The target is Protein D14: MAVDSREKGKRGEYQVRDILRERTGLEWERVPGSGAFGQSHGLKGDIYLPPQSGHISKYCFEVKWYKDDNISSNLFNVGESTLEKWWQQCSREGEQMNSKPALIFKKDRGQWLIALDSSDPMVDNLMSRTHMVLNKKDMEIVIGLFEPWLHHASVEDLIK

The starting binder is a nanobody, numbered sequentially along its chain: QVQLQESGGGLVQPGSSLRLSCAASGFKFENFIMHWVRQAPGKGPEWVSSISRNGGFTNYATSVKGRFSISRDNPSKTLYLQMNSLRPEDSAVYYCARLLFVIPGTPDFEDEYRGQGTQVTVSS

Folding the sequences together gives this model.
């Protein structure tokens, strides 16, 4: 039975939220899809820290779970135009939130990946393991494994 | 005008050391992860090493790990490769590079910019 693409996207966001909660102990929440229109007041990205958590995220997280329509044998090889579109969206939302962009994505049956701006000091944690460096105009990023990256991050690396 | 200029190659005997240098100009060198790649005659290009922007993390091909050391000096916009315990199979033209992409440890990479290269020949 095929999963509705909207439901897959929502499930991916909950998965990433739960990973963030478990590792950091903070009350990360999914940004409600029904409130996206009215959330122009201050919520961009897919995952955030509510005000009652007492913390502000350094990152604007965007979550993408995609089908294998750009499949290669390489773990990191996603279609460049698709990745560029996602990164540009994540970057715009990060600017609007005064936050660093963090694009979290996976293909079916893959591990969660994270893309960070190559200027982000936290790319050193990605580069210690299997990773990809990509230098294109307006997309200078390092891509690596999300959960290992998060495992080696401190809470202070993630909040203002 | 991005320019990368390698130097320090030469003809040496097995077990010798060489230090390669790469002078960078025409871009904000300190904003880029930098790489060394090499190409031996009749072979495809091979990724050798990468260094993070501030030098905090370095990475090496398994064939050179423990023998080669990459470093950078951002104020002078210079990239280095210290090559110790050189072997005949290290013979290649060595290039300082900004890569369009790379997956370290695999043949998957593509140059964005590289210099003209410096020849390293290890022969008895």
């Amino acid at each position: 039975m095929a999963v509705d693409s909207r439901e897959k996207g929502k499930r991916g966001e909950y998965q990433v939220r739960d990973i963030l909660r478990e590792r950091t102990g903070l009350e990360w929440e999914r940004v409600p899809g029904s409130g996206a229109f009215g959330q122009s007041h201050g919520l961009k990205g897919d995952i955030y820290l509510p005000p009652q958590s007492g913390h502000i995220s350094k990152y604007c997280f965007e979550v993408k779970w995609y089908k294998d329509d750009n499949i290669s044998s390489n773990l990191f090889n996603v279609g460049e135009s698709t990745l560029e579109k996602w990164w540009q969206q994540c970057s715009r939302e990060g600017e609007q939130m005064n936050s660093k962009p963090a694009l979290i994505f996976k293909k079916d049956r893959g591990q969660w990946l994270i893309a960070l701006d190559s200027s982000d000091p936290m790319v050193d944690n990605l580069m210690s393991r299997t990773h990809m460096v990509l230098n294109k105009k307006d997309m200078e990023i390092v891509i690596g494994l999300f959960e290992p990256w998060l495992h080696h991050a401190s809470v202070e690396d993630l909040i203002k | 005008q991005v320019q990368l200029q390698e130097s320090g190659g030469g003809l040496v005997q097995p077990g010798s050391s060489l230090r390669l240098s790469c002078a960078a100009s025409g871009f904000k060198f300190e904003n880029f992860i930098m790489h060394w790649v090499r190409q031996a005659p009749g072979k495809g290009p091979e990724w050798v090493s990468s260094i993070s922007r501030n030098g905090g993390f370095t990475n090496y091909a398994t064939s050179v790990k423990g023998r080669f050391s990459i470093s950078r000096d951002n104020p002078s916009k210079t990239l280095y490769l210290q090559m110790n315990s050189l072997r005949p199979e290290d013979s290649a033209v060595y290039y300082c590079a900004r890569l369009l992409f790379v997956i370290p440890g695999t043949p998957d990479f593509e140059d964005e910019y590289r210099g003209q290269g410096t020849q390293v020949t290890v022969s008895s």

Every structure and every effect on binding described here is a computed prediction rather than a measurement.

## Round 1: Position 33

Q: The binder's Ile33, in CDR1, rests against target Met127 and Val133. How does leucine in its place alter recognition?

A: Predicted recognition worsens, so the starting design stays. The variant cannot be reliably placed on the target, leaving its contacts unknown. Since the two side chains are the same size, shape probably matters here.

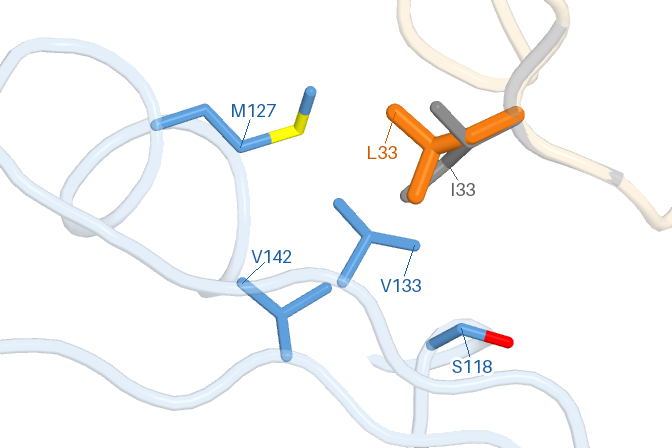
Leucine (orange) in place of Ile33 (gray), overlaid on the earlier pose, with target Ser118, Met127, Val133 and Val142 (blue). Only one of the repeated predictions is pictured each time, with dashes for its possible hydrogen bonds; a bond that most other predictions lack is treated as absent in the text.

## Round 2: Position 102

Q: The binder's Val102, in CDR3, touches target Val133 and shares a backbone hydrogen bond with it. Is binding preserved, improved or reduced with tyrosine in its place?

A: Predicted binding is reduced, and the edit is dropped. No dependable pose emerges, but valine favors an extended backbone and may pair better with this target strand.

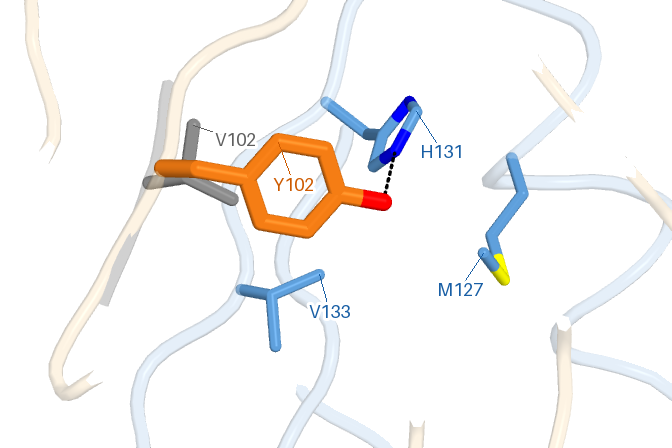
Tyrosine in place of Val102, with target Met127, His131 and Val133.

## Round 3: Position 32

Q: The binder's Phe32, in CDR1, lies against target Glu140. Does leucine in its place make a better binder?

A: No, it is predicted to make a far worse one, so phenylalanine stays. The new contacts are uncertain, though leucine may lack a broad, flat surface that the ring supplies.

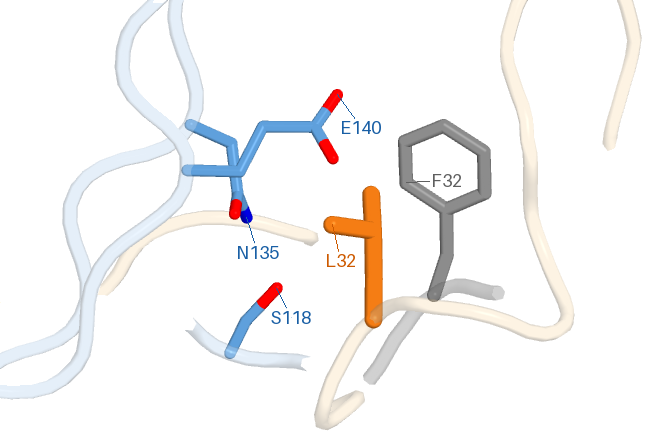
Leucine in place of Phe32, with target Ser118, Asn135 and Glu140.

## Round 4: Position 102

Q: What is the expected outcome of phenylalanine in place of the binder's Val102, the backbone partner of target Val133?

A: Probably diminished binding, so valine stays. The pose is unresolved, but with tyrosine also losing, the large ring is a likelier problem than tyrosine's hydroxyl.

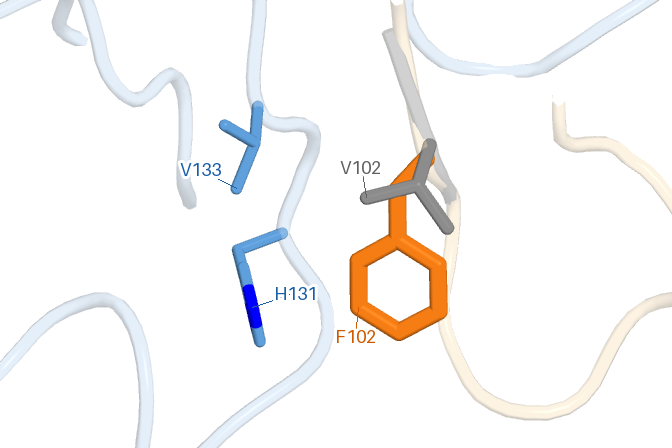
Phenylalanine in place of Val102, with target His131 and Val133.

## Round 5: Positions 52, 102 and 103

Q: The binder takes phenylalanine in place of Ser52, serine in place of Val102 and threonine in place of Ile103. Ser52, in CDR2, touches target Met127, Val102 pairs with target Val133, and Ile103 meets target Phe76 and Met132. How does recognition change?

A: Predicted recognition worsens greatly, and the edits are discarded. There is no trustworthy pose. Crowding at 52 or lost hydrophobic packing in CDR3 could each contribute.

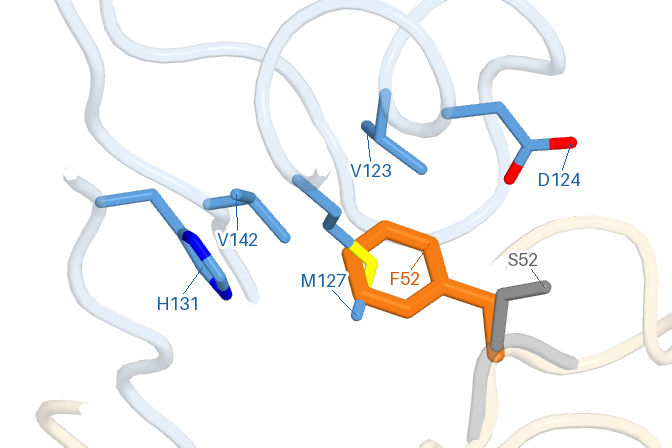
Phenylalanine in place of Ser52, overlaid on the earlier pose, with target Asp124, Met127 and His131.

## Round 6: Positions 53, 100 and 104

Q: The binder takes glutamine in place of both Arg53 and Pro104, and serine in place of Leu100. Arg53 touches target Ser118 and Ser119, and Pro104 touches target His131. Leu100 bonds backbone to backbone with target Asn135 and leans on target Lys136. Is binding preserved, improved or reduced?

A: Predicted binding is greatly reduced, and nothing is kept. Removing proline might loosen CDR3, but without a reliable pose the cause remains open.

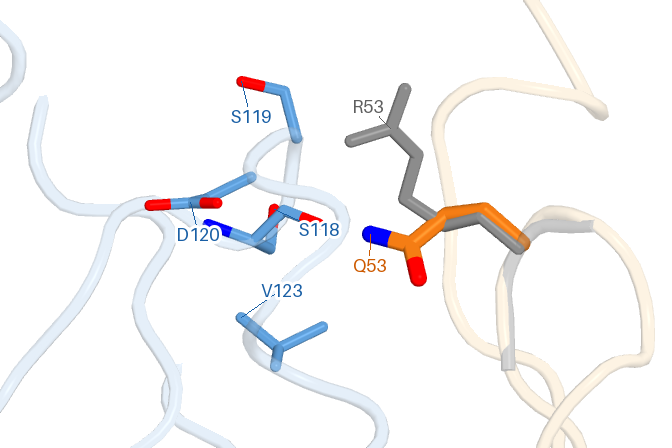
Glutamine in place of Arg53, overlaid on the earlier pose, with target Ser118, Ser119, Asp120 and Val123.

## Round 7: Positions 54, 57 and 103

Q: The binder takes leucine in place of both Asn54 and Ile103, and methionine in place of Phe57. Asn54 grazes target Asp124, Phe57 covers the target's helical Asp124, Met127 and Ser128, and Ile103 meets target Phe76 and Met132. Is this a better binder?

A: No, it is modelled as far worse and set aside. Its placement is too uncertain to explain the loss or blame one edit.

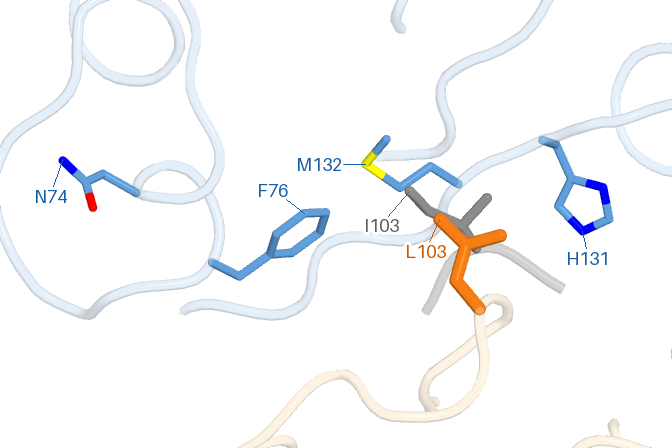
Leucine in place of Ile103, with target Asn74, Phe76, His131 and Met132.

## Round 8: Positions 33, 102 and 103

Q: The binder takes phenylalanine in place of Ile33, tyrosine in place of Val102 and leucine in place of Ile103. Together, the old residues contact target Phe76, Met127, Met132 and Val133. What is the expected outcome?

A: Probably much diminished binding, so the edits are dropped. No clear pose results. Tyrosine already loses alone, and the other edits may further disturb the hydrophobic fit.

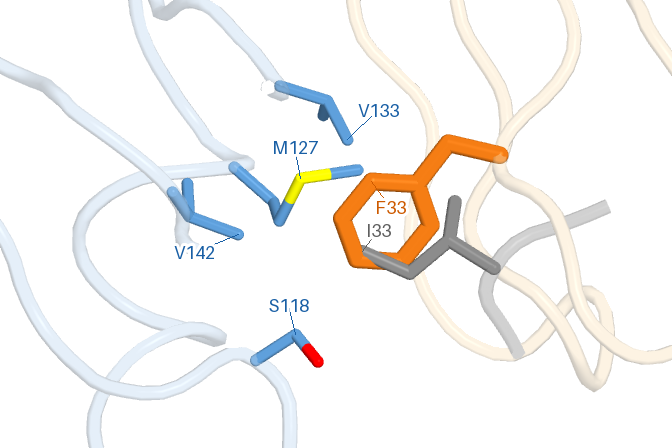
Phenylalanine in place of Ile33, with target Ser118, Met127, Val133 and Val142.

## Round 9: Position 108

Q: The binder's Asp108, in CDR3, only brushes target Asn74. How does leucine in its place alter recognition?

A: Computed recognition worsens, so aspartate stays. The faint original contact explains little, and the new ones are unknown. This peripheral position may prefer a polar side chain.

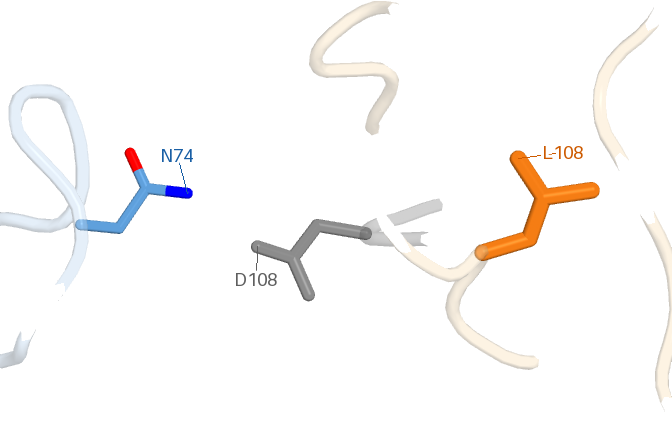
Leucine in place of Asp108, overlaid on the earlier pose, with target Asn74.

## Round 10: Position 100

Q: The binder's Leu100 pairs with the backbone of target Asn135 and touches target Lys136. Is binding preserved, improved or reduced with isoleucine in its place?

A: Predicted binding is sharply reduced, and the edit is rejected. The pose is uncertain, but branching next to the backbone may fit poorly here.

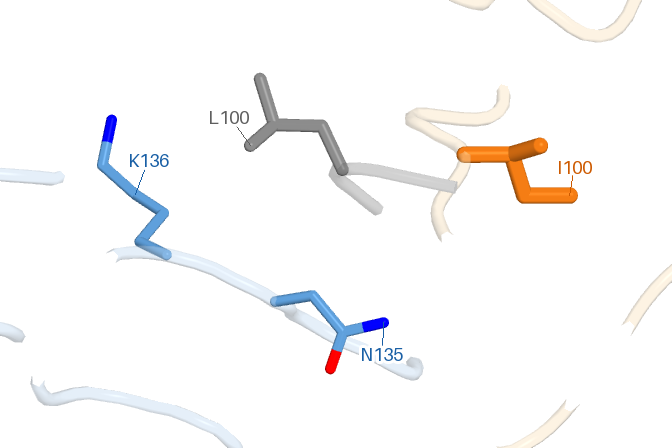
Isoleucine in place of Leu100, overlaid on the earlier pose, with target Asn135 and Lys136.

## Round 11: Positions 99, 100 and 101

Q: The binder takes isoleucine in place of Leu99, phenylalanine in place of Leu100 and methionine in place of Phe101. Both leucines hydrogen bond through their backbones to target Asn135, while Phe101 rests on target Met132. Does this make a better binder?

A: No, the prediction is far worse, and none is retained. The variant has no settled pose. Reshaping consecutive residues may upset pairing with the target strand.

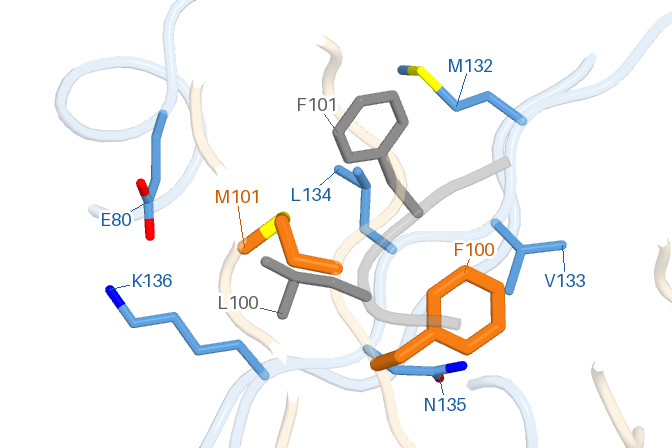
Methionine in place of Phe101 and phenylalanine in place of Leu100, with target Glu80 and Met132 through Lys136.

## Round 12: Position 100

Q: What is the expected outcome of histidine in place of the binder's Leu100, which contacts target Asn135 and Lys136?

A: Probably much diminished binding, leaving the start as the best design so far. The new contacts cannot be established, but a rigid ring may sit awkwardly beside the paired backbones.

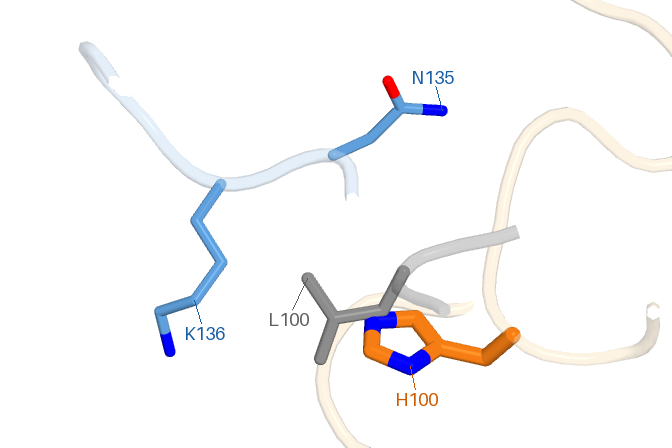
Histidine in place of Leu100, overlaid on the earlier pose, with target Asn135 and Lys136.

## Round 13: Positions 57, 100 and 108

Q: The binder takes valine in place of Phe57, lysine in place of Leu100 and asparagine in place of Asp108. Phe57 covers target Asp124, Met127 and Ser128, Leu100 meets target Asn135 and Lys136, and Asp108 grazes target Asn74. How does recognition change?

A: Predicted recognition improves greatly, making this the best design so far. Val57 still touches target Asp124 and Met127, Lys100 keeps only the backbone bond to target Asn135, and Asn108 has no consistent contact. The binder's Phe32 now also reaches target Asn135.

Valine may fit the helix more easily, and flexible lysine may suit the strand pairing. The edits also make the binder's net charge more positive, which could help near this site's acidic residues. None can be credited separately.

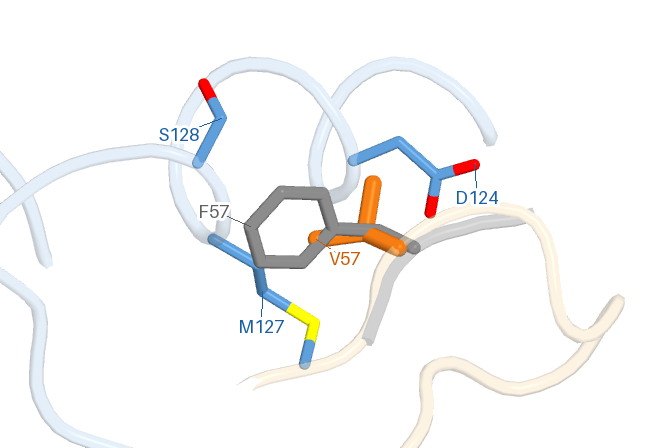
Valine in place of Phe57, with target Asp124, Met127 and Ser128.

## Round 14: Position 59

Q: The binder's Asn59, in CDR2, hydrogen bonds to the backbone of target Met127. Is binding preserved, improved or reduced with valine in its place?

A: Predicted binding is improved, and the edit is carried forward. Val59 only skims target Met127 and His131. However, the binder's Ile33 gains packing against target Ser118 and Glu140, plus a backbone hydrogen bond to the latter. Meanwhile, binder Phe32 leaves target Glu140, and binder Arg53 loses its bond to the backbone of target Ser118. The benefit may therefore be indirect, arising as the loops resettle.

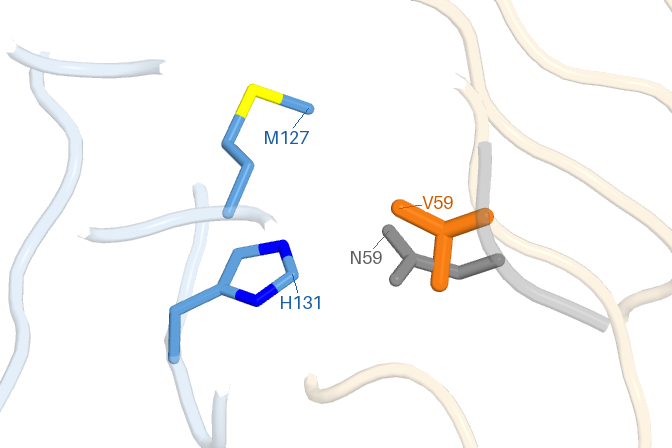
Valine in place of Asn59, with target Met127 and His131.

## Round 15: Positions 32, 101 and 102

Q: The binder takes asparagine in place of Phe32, methionine in place of Phe101 and isoleucine in place of Val102. Phe32 touches target Asn135, Phe101 rests on target Met132 and Leu134, and Val102 pairs with target Val133. Is this a better binder?

A: No, it is predicted to be far worse and is discarded. Met101 and Ile102 preserve the old contacts, but Asn32 finds no lasting partner. Binder Ile33 loses target Ser118 and Glu140, although binder Arg53 regains its bond to that serine's backbone. A loosened CDR1 is a plausible cause, though no edit is isolated.

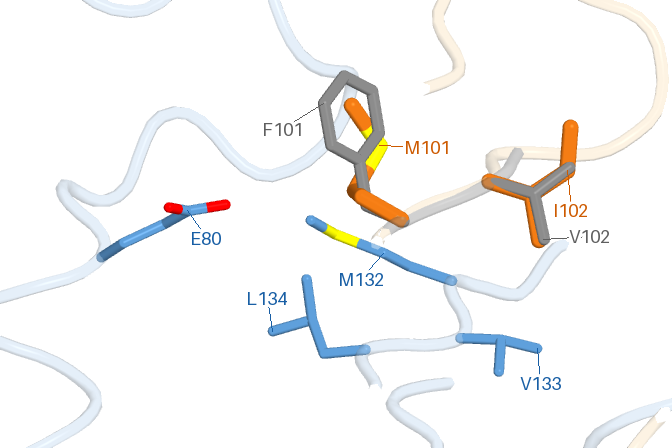
Methionine in place of Phe101 and isoleucine in place of Val102, with target Glu80, Met132, Val133 and Leu134.

## What the predictions favor

The best design overall comes from round 14 and carries Val57, Val59, Lys100 and Asn108. It is predicted to bind far better than the start, with a confidently modelled interface.

Its sequence is: QVQLQESGGGLVQPGSSLRLSCAASGFKFENFIMHWVRQAPGKGPEWVSSISRNGGVTVYATSVKGRFSISRDNPSKTLYLQMNSLRPEDSAVYYCARLKFVIPGTPNFEDEYRGQGTQVTVSS

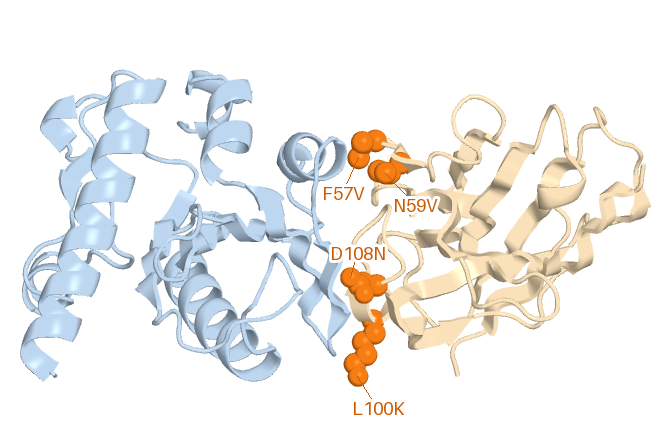
The final complex, with the target pale blue, the binder pale orange and side chains that differ from the start as orange spheres.

The predictions favor a CDR3 that pairs with the target strand, the backbones of binder Lys100 and Val102 bonding to target Asn135 and Val133. Alongside, the binder's nonpolar Phe101, Ile103 and Pro104 cover target Phe76, His131, Met132 and Leu134, and its Glu112 hydrogen bonds to target Asn135.

In CDR1, they favor aromatic Phe32 and branched Ile33. In CDR2, the best design sets compact Ser52 and Val57 against target Met127 and polar Arg53 against target Ser118, with valine preferred to asparagine at 59. Val57, Lys100 and Asn108 are supported only as a group.

The predictions disfavor aromatic rings at binder position 102, isoleucine or histidine at 100, and leucine at 32, 33 or 108. Even swapping leucine and isoleucine is costly at 33 and 100, so hydrophobicity alone appears insufficient without the matching shape.